Student: The target is a ChsH2 C-terminal OB-fold domain-containing protein from Alphaproteobacteria, possibly just one domain of it.

Its sequence is: MFKETIDVPGPDRIYRNYLEAGEIRIQRCKASSEYFFPPRLISPRNRSRDWEWVEISGCGVIYSASVVRRKPERGGDYSIVLVDLDEGVRMMSTMTDVASAEVAIGQRVHLGIGDFDGEKAVVLKIAKHDGEAS

The starting design, a 72-residue minibinder, is: MRFSFEDFRDMDEEELKRAQAQLIKDFRKAAKNRKNDPAVQEVERFVARMERSPRPTASDLQFLFNLMELLE

Predicted starting complex, target first:
Amino acid sequence: MFKETIDVPGPDRIYRNYLEAGEIRIQRCKASSEYFFPPRLISPRNRSRDWEWVEISGCGVIYSASVVRRKPERGGDYSIVLVDLDEGVRMMSTMTDVASAEVAIGQRVHLGIGDFDGEKAVVLKIAKHDGEAS
Amino acid sequence: MRFSFEDFRDMDEEELKRAQAQLIKDFRKAAKNRKNDPAVQEVERFVARMERSPRPTASDLQFLFNLMELLE
């Protein structure tokens, strides 16, 4: 069975396309200035279609973290984490250093772009010295 | 693990609550007779946090879903 080809990318594809281009962007409703995630066609609060893609600050605080033990032949250990971004959205991501996930809850992190199982993804690194600029 | 959001992305609050309830039910069925497993104990701690929260997010459910895949 073949589905009809549609040339208009959905929000999830656009989000991933930005990652492939080296940019982390999320949606922000123009009327309310509220960010939202995951990618959607309609702003969840006011159901507006009038939103924009905005490059984010790249900072957040870890809300939850788990280390997945995986055999090396399947790609090795990795983490899954929930991060509360400074923009007020919660995002699922992974730590660049697996050991960091074991003490991550409550820590500030910086967002970057990395590869996870062959796909571009947001990745997290613990920020040194809370509030450090660089 | 999947970073796809299609499962929960467009759910409204009531749909997210129903999905949360179903995921927790599935977790407890899978966790039966495995209470000593550290992975199960970790998921249980997260579930307890979710149950204290009035509004699940799509990211919360995706996180729980990924944790549960490791138990199977």
């Amino acid at each position: 069975m073949f589905k009809e080809t549609i040339d208009v990318p959905g929000p999830d594809r656009i989000y991933r396309n930005y990652l492939e281009a080296g940019e982390i962007r999320i949606q922000r409703c123009k009327a309310s200035s509220e960010y939202f995630f995951p990618p959607r066609l309609i702003s969840p609060r006011n159901r507006s279609r009038d939103w924009e893609w905005v490059e984010i600050s790249g900072c957040g605080v870890i809300y939850s973290a788990s280390v997945v033990r995986r055999k090396p032949e399947r790609g090795g250990d990795y983490s899954i984490v929930l991060v509360d971004l400074d923009e007020g959205v919660r995002m699922m991501s992974t730590m660049t250093d697996v050991a960091s996930a074991e003490v991550a809850i409550g820590q500030r992190v910086h967002l970057g772009i990395g590869d996870f199982d062959g796909e571009k993804a947001v990745v997290l690194k613990i920020a040194k010295h809370d509030g450090e600029a660089s | 693990m999947r970073f796809s959001f299609e499962d929960f992305r467009d759910m409204d609050e009531e749909e997210l609550k129903r999905a949360q309830a179903q995921l927790i039910k599935d977790f407890r069925k899978a966790a039966k007779n495995r209470k000593n497993d550290p992975a199960v104990q970790e998921v249980e701690r997260f579930v307890a946090r979710m149950e204290r929260s009035p509004r699940p997010t799509a990211s919360d459910l995706q996180f729980l879903f990924n944790l549960m895949e490791l138990l199977e």

What is the site like?

Tutor: It is a largely hydrophobic face of beta strands, bordered by prolines and arginines. Every structure and binding outcome here is a computed prediction, not a measurement.

Student: In the first trial, how does binding shift, if at all, with phenylalanine in place of the binder's Arg9 and asparagine in place of its Gln62?

Tutor: Predicted binding shifts sharply downward. In helix 1, Phe9 still rests on target Pro38 and adds a backbone hydrogen bond to target Arg40. In helix 4, the shorter Asn62 only grazes target Met92, which glutamine packed against. The whole binder also moves, and neither replacement can be blamed alone.

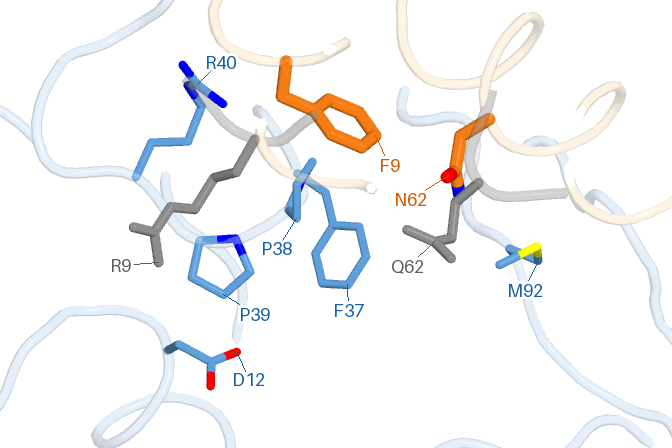
Phenylalanine replacing Arg9 and asparagine replacing Gln62 near target Pro38, Arg40 and Met92, with old side chains gray, new ones orange and target residues blue. The close-ups each come from a single predicted structure, whose polar contacts are dashed; the text counts only contacts that most of the models share.

Student: Gain, loss or no change from leucine in place of Phe63?

Tutor: A large predicted loss. From helix 4, the ring spreads across target Ser64, Ala65, Ile80, Val81, Leu82 and Met92. Leucine reaches only Ile80, Leu82 and Met92, and binder Glu42 loses its hydrogen bond to target Ser66. Leucine is probably too small to cover this patch.

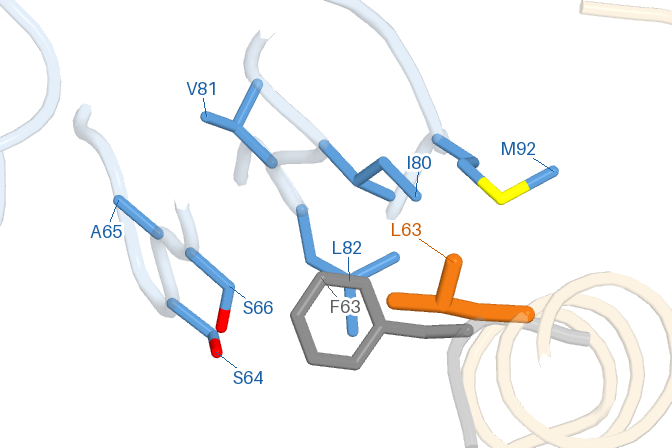
Leucine replacing Phe63, with target Ser64, Ile80, Leu82 and Met92.

Student: Is leucine in place of Phe63, with valine in place of Leu70, better, worse or the same as the running best?

Tutor: Far worse, as modelled. Val70 keeps leucine's contact with target Val68, but Leu63 now meets only target Ile80 and Leu82. Given the previous trial, losing the ring could be explanation enough.

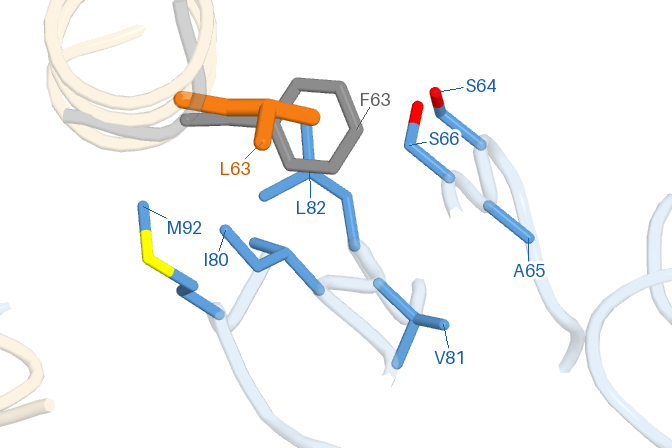
Leucine replacing Phe63, with target Ala65, Ile80 and Leu82.

Student: Is the target held more tightly or less with leucine in place of Phe5 and tyrosine in place of Asp60?

Tutor: Much less tightly, by prediction. Phe5 has no steady target contact beforehand, whereas Asp60 forms a salt bridge with target Arg90 that tyrosine cannot make. That is a plausible cause, but the variant cannot be placed reliably, so its contacts are unknown.

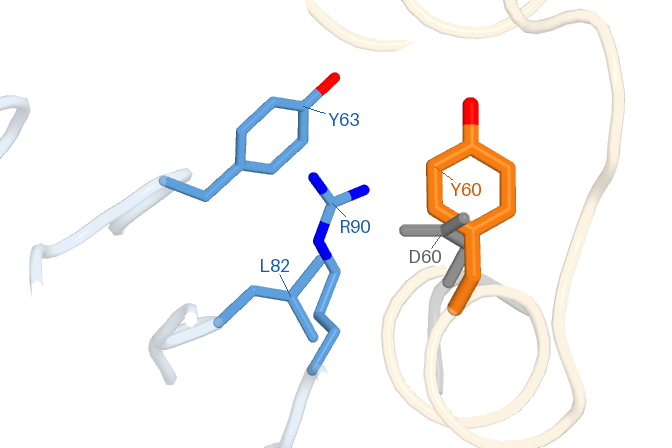
Tyrosine replacing Asp60, overlaid on the earlier design's pose near target Tyr63 and Arg90.

Student: Good or bad for binding: leucine in place of Arg9?

Tutor: Bad, in the prediction. Leucine stays against target Pro38 and adds a backbone hydrogen bond to target Arg40, while binder Phe5 picks up target Met92. These contacts don't explain the decline.

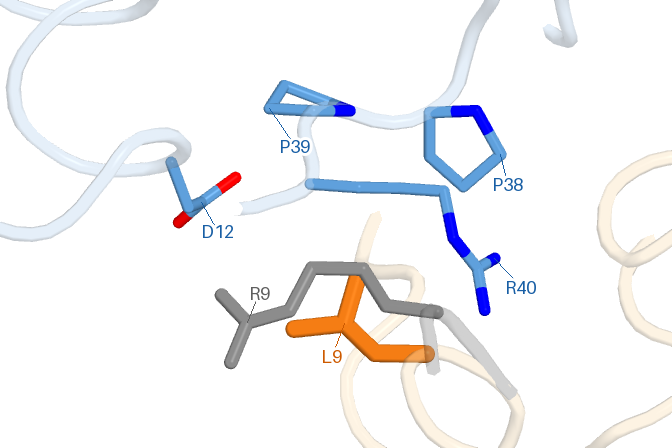
Leucine replacing Arg9, with target Asp12, Pro38 and Arg40.

Student: Do glutamate in place of Asp60 and glutamine in place of Leu70 make a stronger binder or a weaker one?

Tutor: Neither; predicted binding is about equivalent, so the starting design stays. Glu60 preserves the salt bridge to target Arg90 and also packs against it, while Gln70 lies on target Val68 as leucine did.

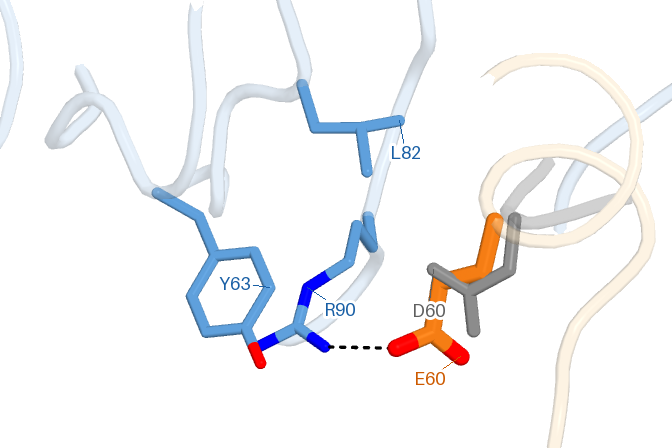
Glutamate replacing Asp60, with target Tyr63, Leu82 and Arg90.

Student: Which way, if any, does binding move with only glutamine in place of Leu70?

Tutor: Upward, by prediction, and this becomes the running best. Both side chains touch target Val68, so the contacts offer no clear reason, though a polar group may suit this end of helix 4. The result also suggests that Glu60 cancels the benefit in the previous trial.

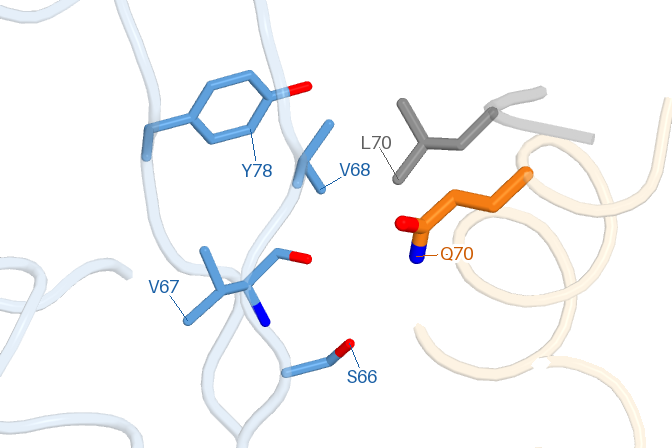
Glutamine replacing Leu70, with target Val67, Val68 and Tyr78.

Student: Gain, loss or no change from valine in place of Arg9 and isoleucine in place of Ser59?

Tutor: A large computed loss. In the running best, Arg9 forms a salt bridge with target Asp12 and lies on target Pro38 and Pro39; valine keeps only a backbone hydrogen bond to target Arg40. Ser59, early in helix 4, hydrogen-bonds to the backbone of target Arg90; isoleucine gives that up and meets target Phe37 and Met92 instead. Either replacement could be responsible.

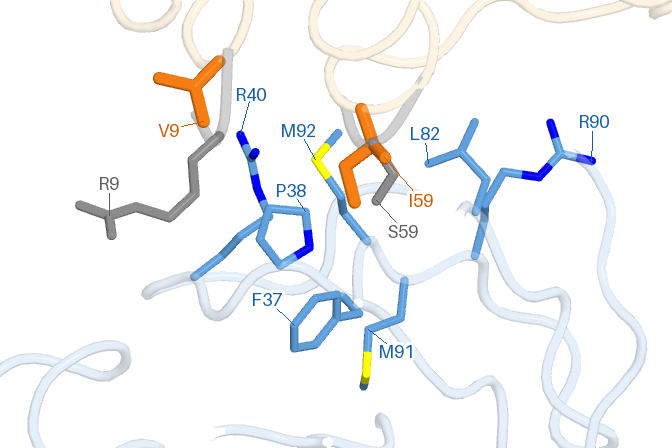
Isoleucine replacing Ser59 and valine replacing Arg9, with target Phe37, Arg40, Arg90 and Met92.

Student: How does aspartate in place of Arg9, with valine in place of Ile24, compare with the running best?

Tutor: About the same in predicted binding, and neither is kept. Asp9 loses the bridge to target Asp12 but retains target Pro38 and the backbone bond to target Arg40. Position 24, in helix 2, has no steady target contact either way. Apparently the salt bridge is dispensable.

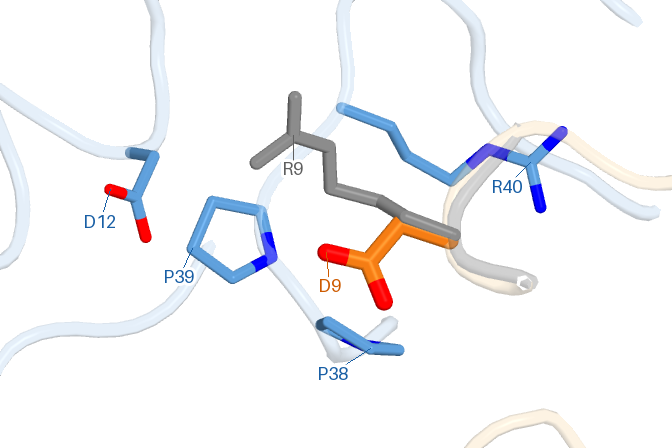
Aspartate replacing Arg9, with target Asp12, Pro38 and Arg40.

Student: Is binding tighter or looser with alanine in place of Glu42 and tryptophan in place of Phe63?

Tutor: It is expected to be far looser. Alanine cannot make Glu42's hydrogen bond from helix 3 to target Ser66, and tryptophan may be too bulky for phenylalanine's place on the strands. No trustworthy arrangement of the complex emerges, so both ideas remain guesses.

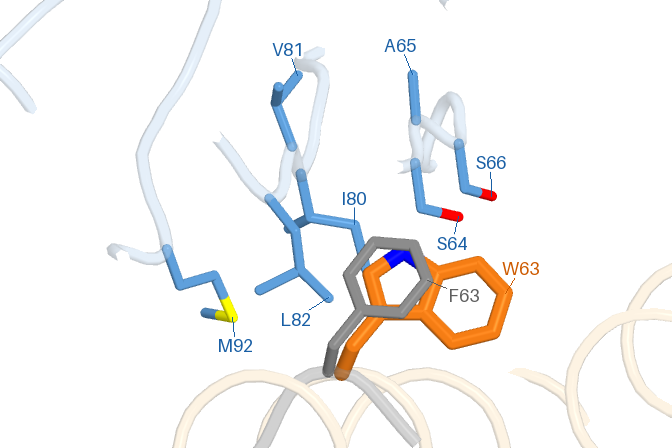
Tryptophan replacing Phe63, overlaid on the earlier design's pose near target Ser64, Ile80 and Leu82.

Student: Good or bad for binding: tyrosine in place of Thr57 and isoleucine in place of Asn66?

Tutor: Good, as predicted, and both join Gln70 in the running best. In the loop before helix 4, Thr57 hardly reaches target Arg90, whereas tyrosine lies against it. Asn66 only brushes target Ile80 and Met92, whereas isoleucine settles on these hydrophobic side chains. Binder Arg49 and Met50 also gain backbone hydrogen bonds to target Tyr63, and Gln70 bonds to the backbone of target Arg69. Fuller packing probably helps, though the credit cannot be divided.

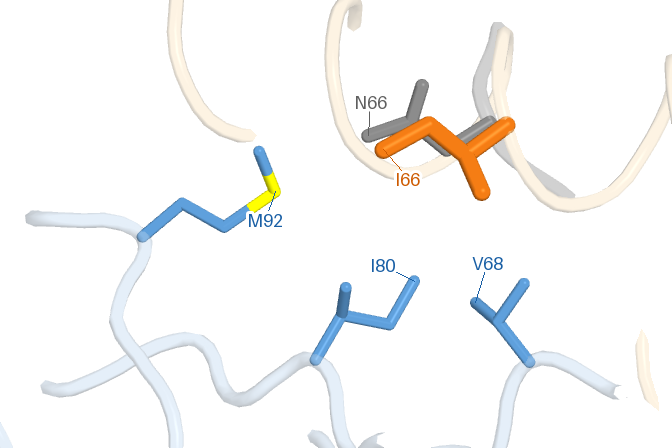
Isoleucine replacing Asn66, with target Val68, Ile80 and Met92.

Student: A stronger binder or a weaker one with leucine in place of Ala30?

Tutor: Neither; modelled binding is about equal, and alanine stays. Neither residue at this helix 2 position steadily touches the target. A new salt bridge elsewhere, from binder Arg55 to target Glu34, brings no evident benefit.

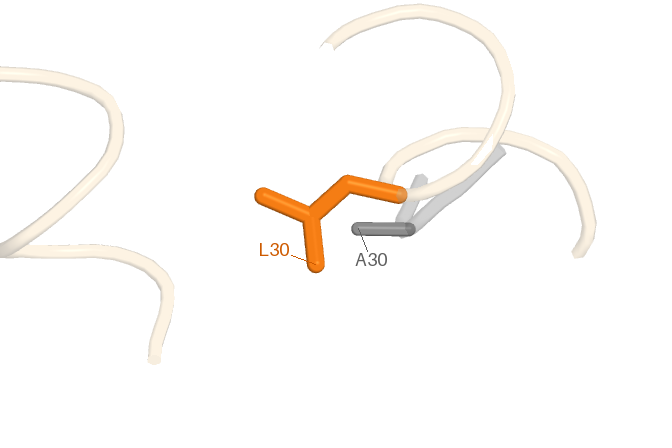
Leucine replacing Ala30, with no target residue near enough to draw.

Student: How does binding shift, if at all, with arginine in place of Tyr57 and valine in place of Asp60?

Tutor: It shifts downward in the prediction. Both new residues still touch target Arg90, but valine removes the salt bridge and Arg57 brings another positive charge close. Trading attraction for repulsion is the likely cost, with each replacement's share unknown.

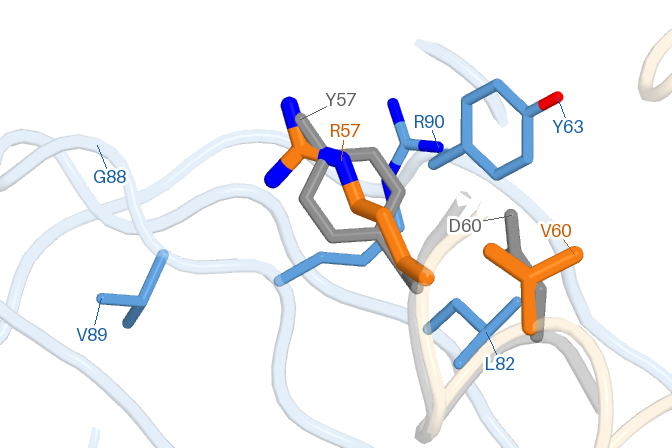
Arginine replacing Tyr57 and valine replacing Asp60, with target Tyr63 and Arg90.

Student: Gain, loss or no change from glutamate in place of Asp60 on its own?

Tutor: A predicted loss. Glutamate keeps the bridge to target Arg90 and even adds a hydrogen bond to target Tyr63, but binder Ser59 stops packing against Arg90, as in the earlier glutamate trial. The longer side chain may disturb the local fit despite having the same charge.

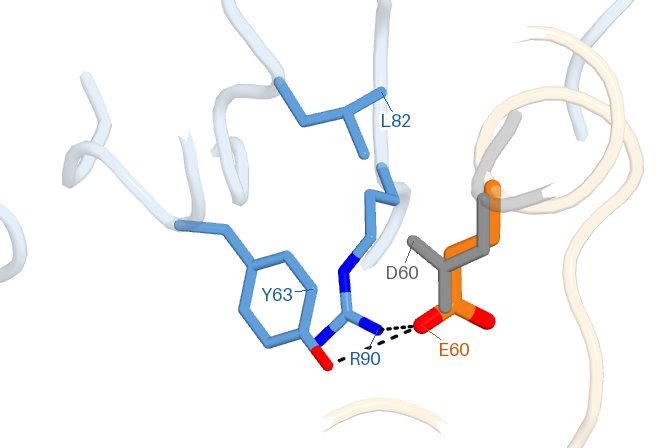
Glutamate replacing Asp60, with target Tyr63 and Arg90.

Student: Is tyrosine in place of Gln70 better, worse or the same?

Tutor: Worse, as computed. In the running best, glutamine hydrogen-bonds to the backbone of target Val67 and Arg69. Tyrosine lies across target Val68, Arg69 and Arg70 without those bonds, and binder Met50 loses its bond to target Tyr63. Broader packing seems a poor exchange.

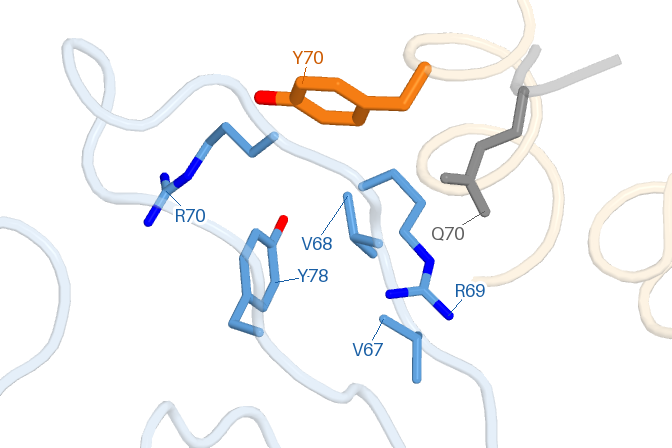
Tyrosine replacing Gln70, with target Val67, Val68, Arg69 and Arg70.

Student: Is the target held more tightly or less with phenylalanine in place of Gln70?

Tutor: Less tightly, by prediction. The ring touches target Val68 and Arg70 but has no polar group to offer the target's backbone, and binder Met50 again loses its bond. This supports a role for glutamine's amide.

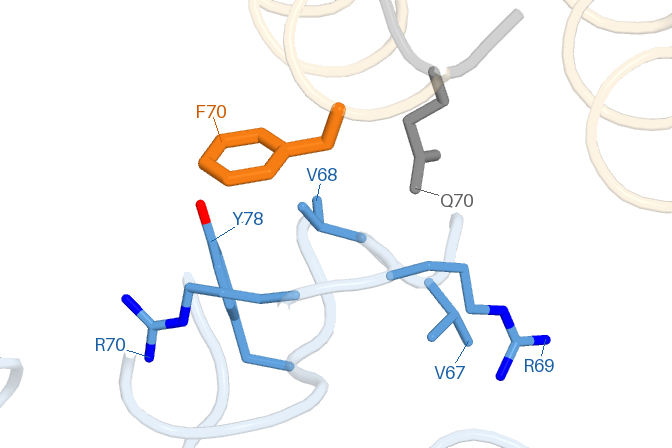
Phenylalanine replacing Gln70, with target Val68, Arg69 and Arg70.

Student: Good or bad for binding: valine in place of Leu67?

Tutor: Neither, as modelled, so leucine stays. Both only skim target Ser66 and Ile80 from helix 4, so shortening probably sacrifices little. Binder Glu42 loses its hydrogen bond to target Ser66 at no apparent cost.

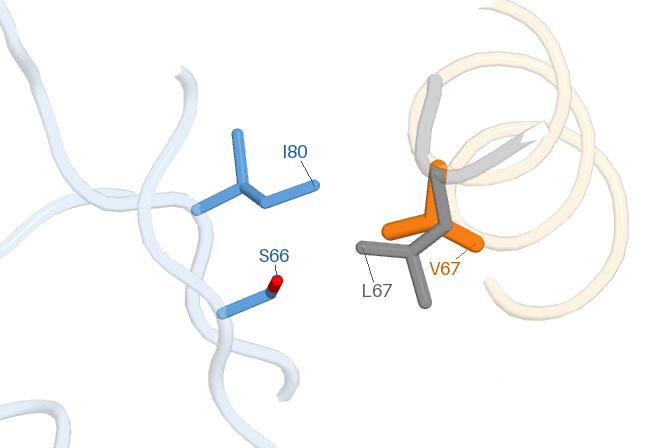
Valine replacing Leu67, with target Ser66 and Ile80.

Student: A stronger binder or a weaker one with lysine in place of Arg9 and tryptophan in place of Phe63?

Tutor: A weaker one is predicted. Lysine lacks arginine's bridge to target Asp12. Tryptophan covers phenylalanine's patch plus target Ser66, but binder Arg49 and Met50 lose backbone bonds to target Tyr63. The larger ring may nudge helix 3 away, although this trial does not isolate it.

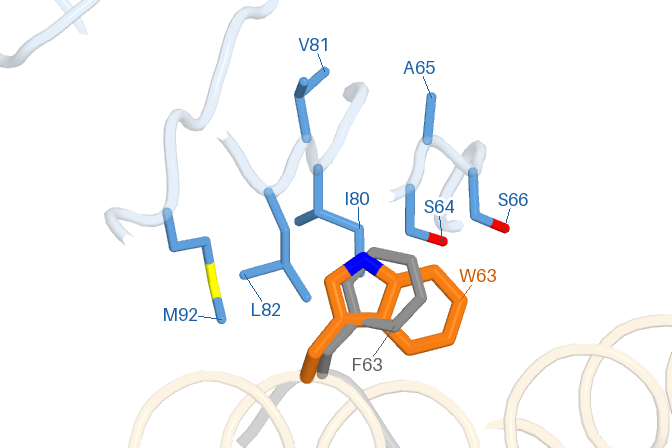
Tryptophan replacing Phe63, with target Ser64, Ser66, Ile80 and Met92.

Student: Which way, if any, does binding move with phenylalanine in place of Leu67 and isoleucine in place of Gln70?

Tutor: Steeply downward, in the prediction. Phe67 makes fuller contact than leucine, against target Ser66, Val68 and Ile80. Ile70 keeps target Val68 but forfeits glutamine's hydrogen bonds, and the backbone bonds from binder Arg49 and Met50 to target Tyr63 disappear. Lost polar contacts, crowding by the ring, or both may be responsible.

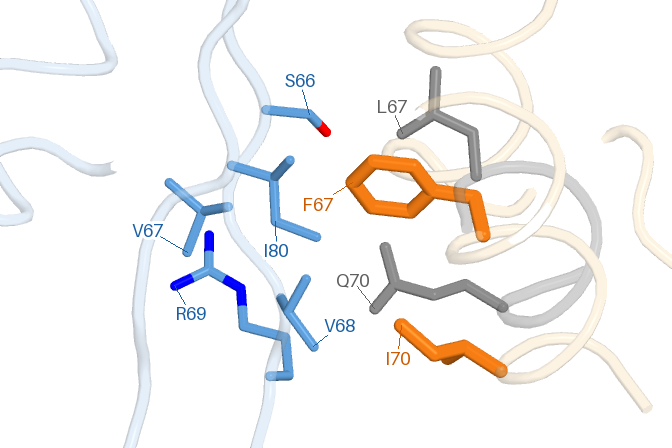
Phenylalanine replacing Leu67 and isoleucine replacing Gln70, with target Ser66, Val68, Arg69 and Ile80.

Student: Which design is best overall?

Tutor: The one with tyrosine in place of Thr57, isoleucine in place of Asn66 and glutamine in place of Leu70. It is predicted to bind far better than the start, with a confidently modelled interface.

Its sequence is: MRFSFEDFRDMDEEELKRAQAQLIKDFRKAAKNRKNDPAVQEVERFVARMERSPRPYASDLQFLFILMEQLE

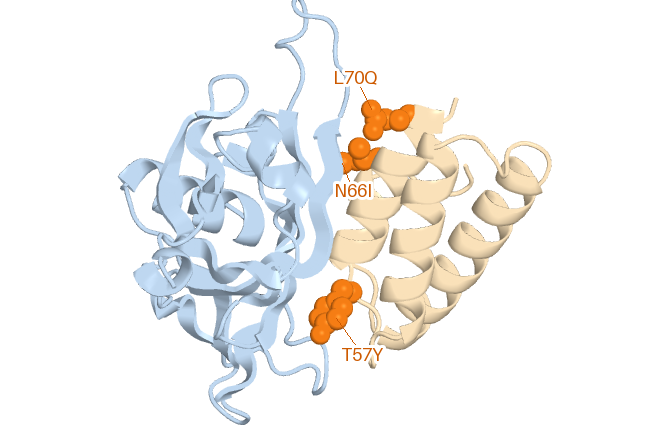
The whole final complex, with the target pale blue, the binder pale orange and side chains that differ from the start as orange spheres.

Student: What does this target want from a binder?

Tutor: The predictions favor an interface carried by helix 4, with a hydrophobic center: Phe63 over target Ile80, Leu82 and Met92, and Ile66 beside it. Around target Arg90 they favor the short, acidic Asp60, the small, hydrogen-bonding Ser59 and the aromatic Tyr57, though Tyr57 and Ile66 are supported only as a pair and Ser59 is never changed alone. At position 70 they favor glutamine, which can both touch target Val68 and bond to the neighboring backbone. Binder Phe46, Arg49 and Met50 add support at target Tyr63, and Arg9 at target Pro38, although its positive charge seems optional.

They disfavor leucine and probably tryptophan at binder position 63, a longer acid at 60, leucine at 9, hydrophobic or aromatic residues at 70, and swapping negative charge for positive beside target Arg90. The replacements tried at binder positions 24 and 30, and valine at 67, appear to matter little.